Design review of a minibinder against a bacterial mannosyltransferase

The target was a bacterial GDP-mannose-dependent alpha-(1-6)-phosphatidylinositol monomannoside mannosyltransferase.

Target sequence: MNFEIKGLDFIINALGKLKSRKYSFRLLVAGKGNTSKYTRLAQQTGVAENIIFTGKLDKRNLIRHYLASDIYIMLSAFDTFGMVVLEAMAAGLPVIISSNVGAKDLVRENENGFVIADTSNTEIVADKIERLLDKNTHWRMSRAASATASQNTWDHVVEKYVQIYREVLQNKQKN

Starting binder sequence: MTLQEEIHEVAEEIADEYDGEDRERFRAVLEAIRAGRLSMGELVQVGREISGREGELQIRVAPR

The predicted pose of the binder on its target:
């Protein structure tokens, strides 16, 4: 796994700002990979004690972690439509994702999550996480995320793409 | 099995790990969600209260 593609450095830097603002948090990083670079970065930013690397999780253990979490964050530089974003939303998590993630189409700004266009802007990332510290905001957005996931199951998403593809083929016959 | 059904099964396993009033609270919210009266947002909130983590944000980064 390459944590640089997932934007972990941007997340750690943003958490450093949240800690300087006196907020309490824990970051749970799922997946396997070389963590030494990010452990050093976390030490430099003062958040090493706030980060837990879980290693690779199977789907059921991942769901357990979602149900123990408050926010899902993914600041990937490139990604296809991500099933994991839909899974996190189904577990009631508001999401913070980069604009380069295919699942951004599920996100309605300030309703069920946030889309970050410039993930290197540490202040913007920290501000969006901070918005979700408000209990009423979090509760409202958690409900909206769950509702979005109920309307957009993976089978429904696939079915929509198959239907669109059929319509394109029918229109090509008229060229 | 649907994603929603799988989440509910895992939530039931979590409920079994609680005792007494905490278990009763967690299951009551889960039953209300199954009946369409509440959302997963309420389950997330109850879990925070039971675990005593109100005021500490648990942030999840992309899994494998």
């Amino acid at each position: 796994m390459n944590f640089e593609i997932k934007g972990l450095d941007f997340i750690i830097n943003a958490l450093g700002k949240l800690k300087s603002r006196k907020y309490s948090f824990r970051l749970l990083v799922a997946g396997k990979g070389n963590t030494s670079k990010y452990t050093r970065l976390a030490q430099q930013t003062g958040v090493a004690e706030n980060i837990i690397f879980t290693g690779k999780l199977d789907k059921r253990n991942l769901i357990r972690h979602y149900l123990a979490s408050d926010i899902y964050i993914m600041l990937s530089a490139f990604d296809t439509f991500g099933m994991v974003v839909l899974e996190a939303m189904a577990a009631g998590l508001p999401v913070i994702i980069s604009s380069n993630v295919g699942a951004k189409d599920l996100v309605r700004e300030n309703e069920n999550g946030f889309v970050i266009a410039d993930t290197s802007n540490t202040e913007i990332v920290a501000d969006k996480i901070e918005r979700l510290l408000d209990k009423n905001t979090h509760w409202r957005m958690s409900r909206a995320a769950s509702a979005t996931a109920s309307q957009n199951t993976w089978d429904h998403v696939v079915e929509k793409y198959v239907q669109i593809y059929r319509e394109v083929l029918q229109n090509k016959q008229k060229n | 099995m649907t994603l929603q059904e799988e989440i509910h099964e895992v939530a039931e396993e979590i409920a079994d790990e609680y005792d007494g009033e905490d278990r009763e609270r967690f299951r009551a919210v889960l039953e209300a969600i199954r009946a369409g009266r509440l959302s997963m947002g309420e389950l997330v909130q109850v879990g925070r209260e039971i675990s005593g983590r109100e005021g500490e944000l648990q942030i999840r980064v992309a899994p494998r």

All structures and binding changes described here were computed, not measured.

Round 1. The starting binder served as the template, the best design so far. Its strand residue Val61, which lay against the target's Ile11 and Val29, was changed to Glu. The prediction was that binding stayed about the same. Glu61 reached the target's Lys6 and Ile11 and kept the backbone hydrogen bond to Leu28, which may explain the tolerance, since that bond does not involve the side chain. The edit was not kept.

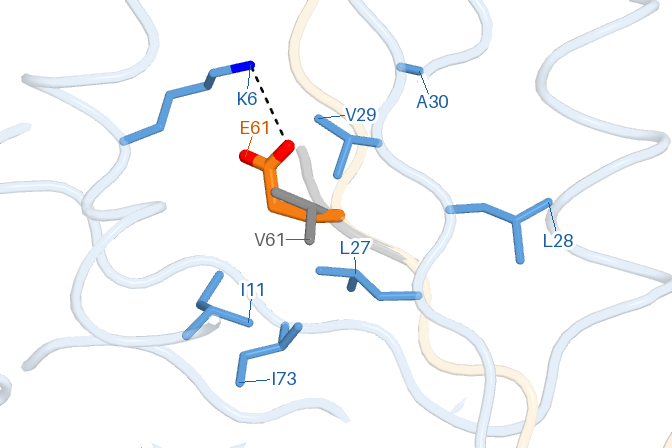
Val61 to Glu near the target's Lys6, Ile11 and Val29, with the old side chain gray, the new one orange and target residues blue. Here and below, any dashes link polar atoms that lie close in one sampled model; a bond that most other predictions lack is treated as absent in the text.

Round 2. Ala11, in the binder's first helix, only grazed the target's Leu67 and was changed to Leu. The predicted effect on target engagement was a large loss. The binder could no longer be placed reliably on the target, so there were no new contacts to read. Leu may have been too bulky for the space, and Ala stayed.

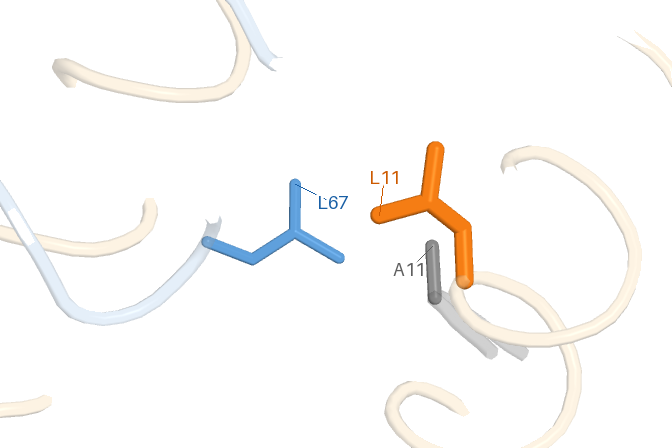
Ala11 to Leu, with the target's Leu67.

Round 3. Arg48 to Leu replaced a residue in the binder's third helix that formed a salt bridge with the target's Asp70. The variant was expected to bind more weakly than the template. Leu48 merely brushed the target's Ala68 and Asp70, and the binder's Val10 lost touch with the target's Leu67. Losing the charge pair was the likely cost, and Arg was retained.

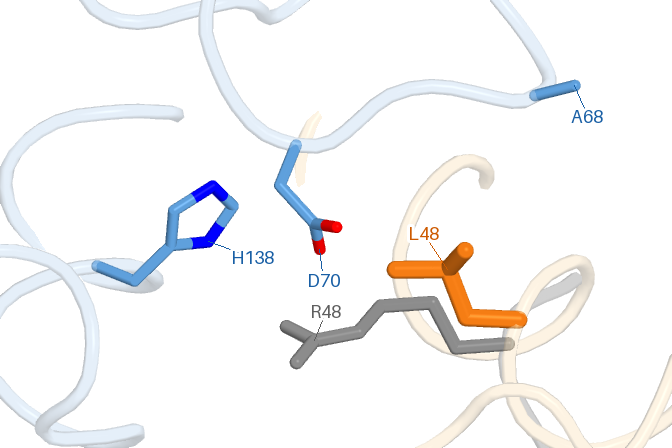
Arg48 to Leu, with the target's Ala68, Asp70 and His138.

Round 4. Gly47, also in the binder's third helix, had no lasting contact with the target and was changed to Tyr. This was predicted to strengthen binding. The ring settled against the target's Leu67 and Ala68, probably covering nonpolar surface that Gly could not reach. Tyr also suits a helix better than Gly does. The variant became the template.

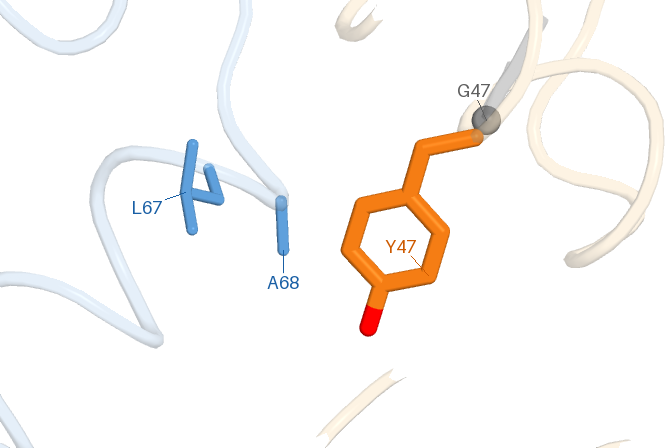
Gly47 to Tyr, with the target's Leu67 and Ala68.

Round 5. Val10 to Asp altered a first-helix binder residue nestled among the target's Arg60, Ile63, Arg64 and Leu67. Modelled engagement fell far below the template's, and no dependable bound arrangement emerged. The nearby arginines might seem to invite an acid, but a carboxylate pressed against Ile and Leu would probably lose its water without adequate compensation. The edit was dropped.

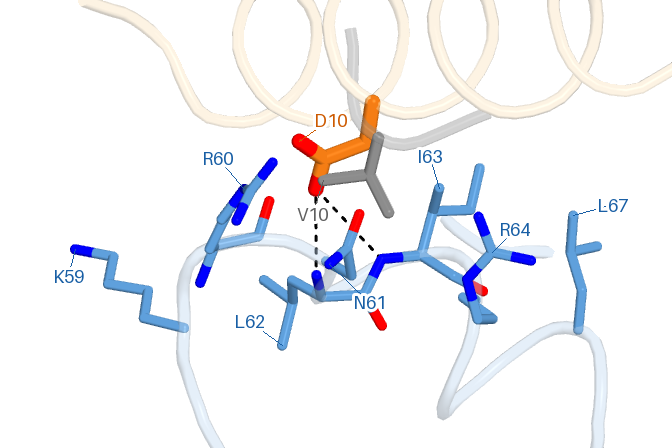
Val10 to Asp, with the target's Arg60, Ile63, Arg64 and Leu67.

Round 6. Ile14, a turn further along the same binder helix, rested on the target's Leu67 and was changed to Asn. The expectation was much weaker binding than the template's. The position of the binder on the target became uncertain. A short polar amide was presumably a poor partner for Leu67, and Asn is also less favorable in a helix. Ile was kept.

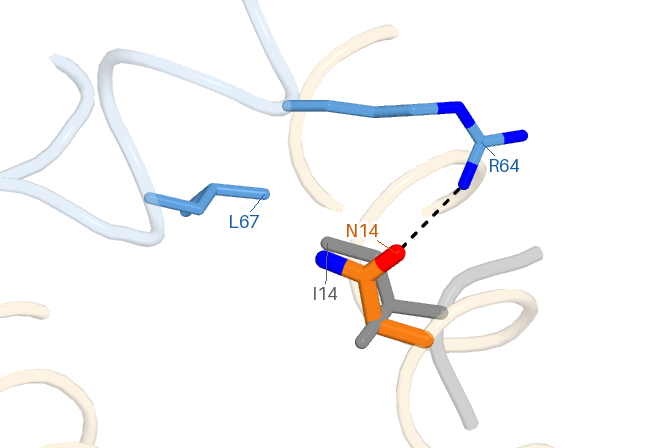
Ile14 to Asn, with the target's Arg64 and Leu67.

Round 7. The binder's Ile14, still against the target's Leu67, was next changed to Trp. Binding was predicted to weaken. Trp14 touched the target's Arg64, Leu67 and Ala68, and the binder's Met40, Glu42 and Val44 gained contacts. However, its Val10 and Tyr47 lost the target's Leu67, and its Arg53 lost a hydrogen bond to the target's Ala68 backbone. The large ring seemed to unsettle its neighbors, suggesting that size mattered here as well as nonpolar character. The template was unchanged.

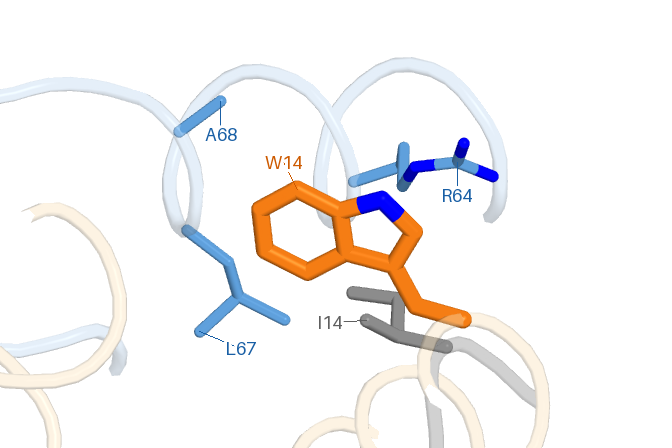
Ile14 to Trp, with the target's Arg64, Leu67 and Ala68.

Round 8. Val61 to Leu lengthened a binder strand residue that now contacted the target's Ile11, Leu27 and Val29. Predicted engagement was comparable to the template's. Leu61 met the target's Leu8, Ile11 and Met74 and preserved the backbone bonds to Leu28 and Ala30. One nonpolar patch had apparently been traded for an equivalent one, and Val remained.

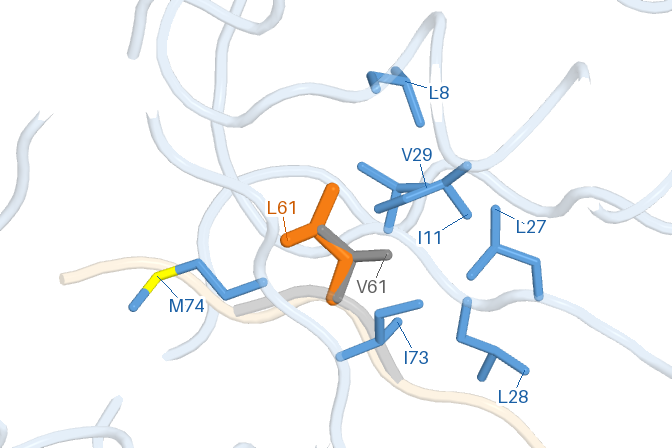
Val61 to Leu, with the target's Leu8, Ile11, Leu27, Val29 and Met74.

Round 9. Gln58, in the binder's strand, touched the target's Ser69 and bonded through its backbone to Asp70 and Ile71. It was changed to Lys. The variant was expected to bind about as tightly as the template. Lys58 lay against the target's Leu28 and formed no salt bridge with Asp70. The backbone bonds survived and probably mattered more than the side chain. The edit was not adopted.

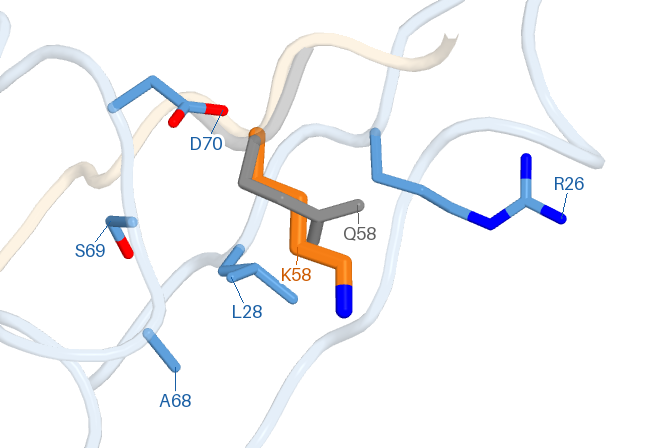
Gln58 to Lys, with the target's Leu28, Ser69 and Asp70.

Round 10. Val44, in the binder's third helix, sat against the target's Gly92 and was changed to Leu. The prediction was stronger binding. Leu44 kept Gly92 and extended to the target's Leu67, although the binder's Val10 gave up its own contact there. The longer side chain probably filled the space better, and Leu favors a helix more than Val does. This design became the template.

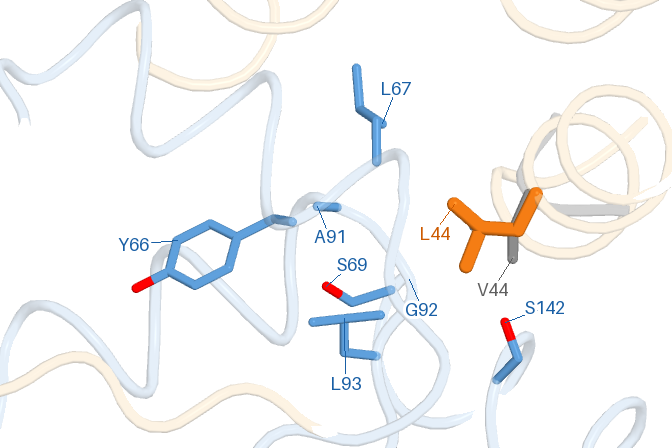
Val44 to Leu, with the target's Leu67, Ala91 and Gly92.

Round 11. Arg60 to Val changed a binder strand residue that lay against the target's Leu28, His65, Tyr66 and Tyr72 and hydrogen-bonded to His65 and Ser69. Modelled engagement improved on the template's. Val60 gave up those side-chain bonds but fitted against the target's Tyr66, Ser69 and Tyr72, keeping the backbone pairing with Ile71 and Ile73. The binder's neighboring Gln58, Ile59 and Ala62 each gained contact. A compact, strand-favoring residue plausibly suited this aromatic setting better than a long charged one. The edit was carried forward.

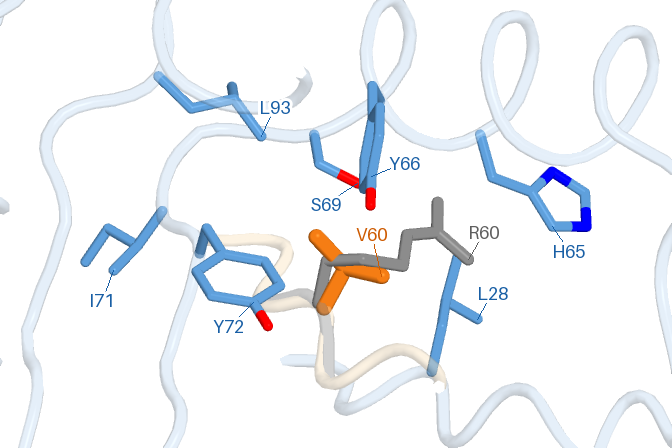
Arg60 to Val, with the target's His65, Tyr66, Ser69 and Tyr72.

Round 12. Leu57, at the start of the binder's strand, contacted the target's Phe25, Asp70, Ile71 and Leu133 and was changed to Ile. The variant was expected to match the template in binding. Ile57 lost the target's Phe25 and Ile71 but held the backbone bonds to Ser24 and Arg26. Small gains at the binder's Glu6 and Ala62 may have offset the loss. Leu was left in place.

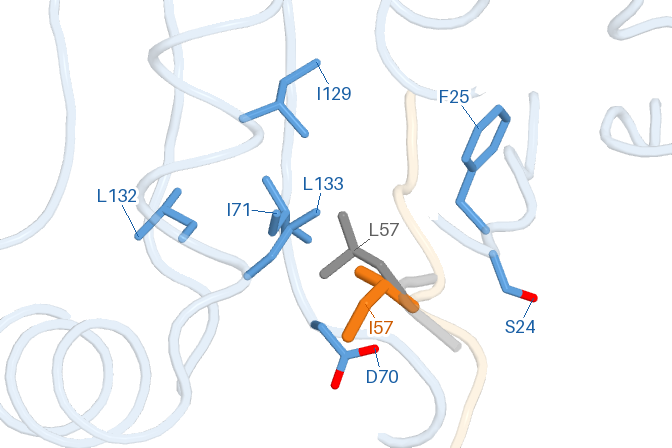
Leu57 to Ile, with the target's Phe25, Asp70, Ile71 and Leu133.

Round 13. Ile7 to Lys altered a first-helix binder residue seated on the target's Ile63, Ala90 and Ala91. Binding was predicted to weaken sharply, and no trustworthy complex was obtained. The likely cause was a charge forced into a nonpolar patch, which the target's nearby Glu87 apparently could not compensate for. The edit was discarded.

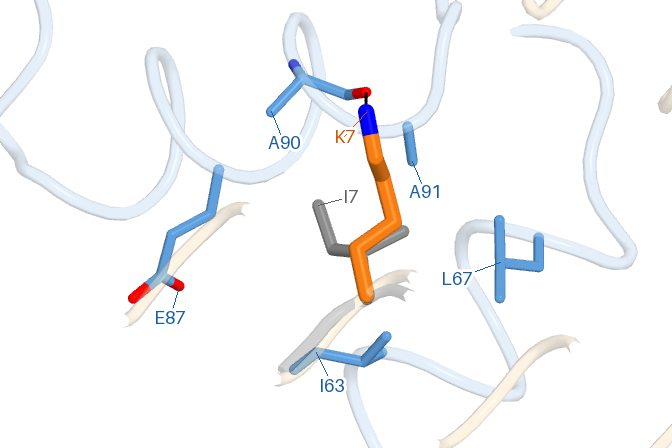
Ile7 to Lys, with the target's Ile63, Glu87, Ala90 and Ala91.

Round 14. Glu42, in the binder's third helix, touched and hydrogen-bonded to the target's Trp139 and formed a salt bridge with Arg143. It was changed to Arg. Computed engagement stayed level with the template's. Arg42 still lay on Trp139 but made neither polar bond. Elsewhere, the binder's Ala62 gained a backbone bond to the target's Tyr72, and its Arg64 no longer sat near the like-charged Lys6 of the target. The lost bonds were either worth little or offset by these shifts. Glu stayed.

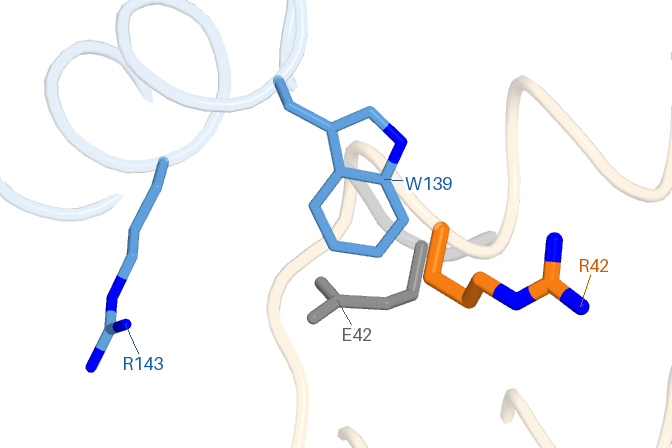
Glu42 to Arg, with the target's Trp139 and Arg143.

Round 15. Pro63, at the end of the binder's strand, touched the target's Met1 and Ala30 and was changed to Asp. The variant was expected to bind more tightly than the template. Asp63 formed a salt bridge with the target's Lys6 and a backbone hydrogen bond with Ala30. Unlike Pro, Asp has a backbone NH to donate, so the gain may have come from longer strand pairing, the charge pair or both. The shifts at the binder's Ala62 and Arg64 seen in round 14 recurred, and its Glu42 lost the salt bridge to the target's Arg143. The variant became the template.

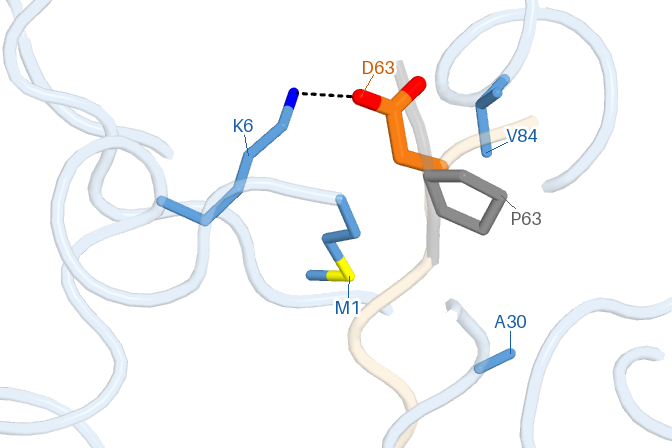
Pro63 to Asp, with the target's Met1, Lys6 and Ala30.

Round 16. Glu17 to Ser replaced a first-helix binder residue that formed a salt bridge with the target's Arg64. Binding was predicted to be essentially unchanged. Ser17 made no persistent contact, but the binder's Glu13 took up the bridge to Arg64 and probably covered the loss. The template kept Glu17.

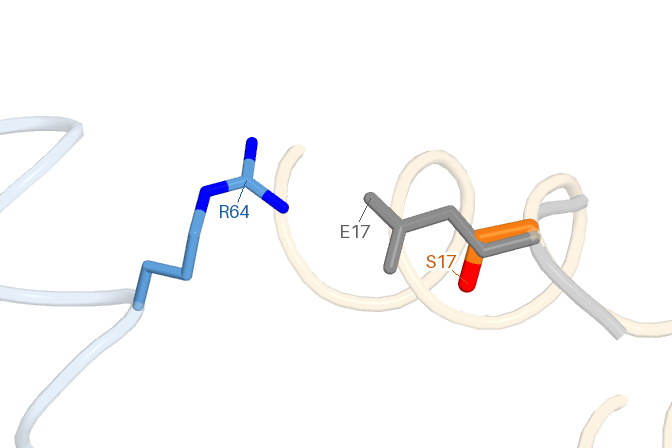
Glu17 to Ser, with the target's Arg64.

Round 17. Val61 to Leu was tried on the updated template, where the binder's Val61 lay against the target's Ile11, Val29 and Ile73. Modelled engagement was comparable to the template's. Leu61 touched the target's Met1, Lys6, Ile11, Ile73 and Met74, with its backbone bonds intact. The wider reach brought no evident benefit, consistent with a position that relied mainly on its backbone. Val was retained.

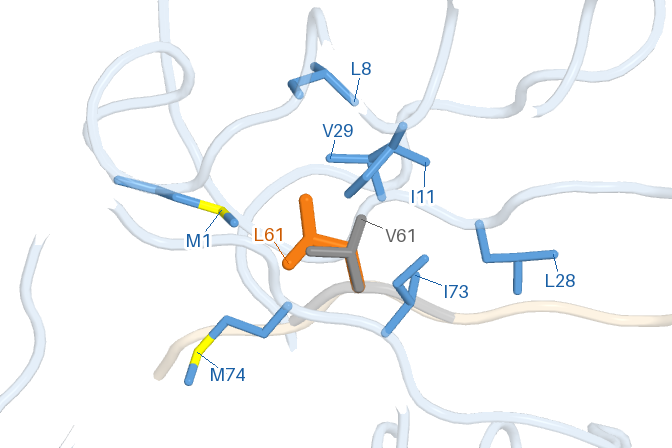
Val61 to Leu, with the target's Met1, Ile11, Val29, Ile73 and Met74.

Round 18. Met40, in the binder's third helix, lay across the target's Ala91, Gly92 and Ser146 and was changed to Gln. The variant was expected to bind about as well as the template. Gln40 covered the same residues and added a hydrogen bond to the target's Ala91 backbone, while the binder's Glu6 lost contact with the target's Ile63. Similar length and a satisfied amide probably made the polar residue acceptable. The edit was not kept.

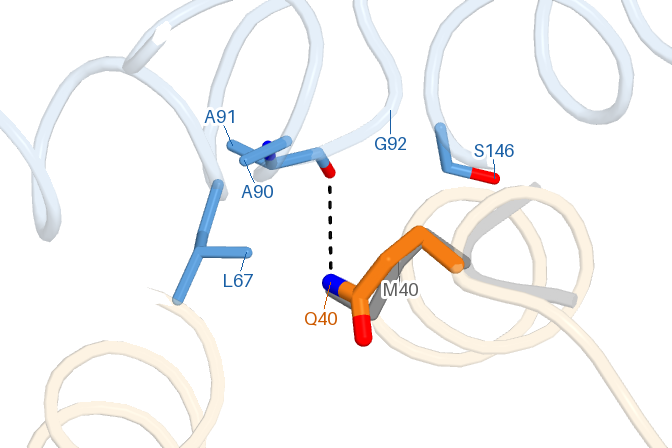
Met40 to Gln, with the target's Ala91, Gly92 and Ser146.

The best design was the template from round 15, carrying Val44 to Leu, Gly47 to Tyr, Arg60 to Val and Pro63 to Asp. It was predicted to bind far better than the starting binder, with a confidently modelled interface.

Final binder sequence: MTLQEEIHEVAEEIADEYDGEDRERFRAVLEAIRAGRLSMGELLQVYREISGREGELQIVVADR

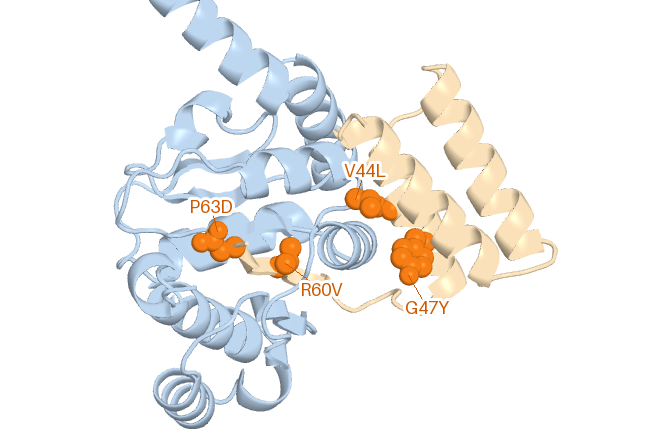
The whole final complex, with the target pale blue, the binder pale orange and the side chains that differ from the start shown as orange spheres.

The predictions favored well-fitted nonpolar side chains over the target's Ile63, Leu67, Ala68 and Ala90 to Gly92. On the binder's first helix, that meant Ile7, Val10 and Ile14, with a small residue at position 11. The charged or polar replacements at 7, 10 and 14 and Leu at 11 caused the largest predicted losses, and Trp at 14 was also unfavorable. The third helix had room for more bulk, with Leu44 and Tyr47 both reaching the target's Leu67.

The predictions also favored a binder strand, residues 57 to 63, paired through its backbone with the target's Ser24 to Ala30 on one side and Asp70 to Ile73 on the other. Compact Val was preferred over Arg at binder position 60, facing the target's Tyr66 and Tyr72. Asp was preferred over Pro at 63, beside the target's Lys6 and Ala30. The side chains tried at 57, 58 and 61 made little difference.

Among the other charge pairs tested, the predictions favored keeping the binder's Arg48 opposite the target's Asp70, while its Glu17 and Glu42 were replaceable, as was the uncharged Met40. Overall, they favored pairing charges at the margins and avoiding polarity or excess bulk where the first helix met the target's nonpolar patch.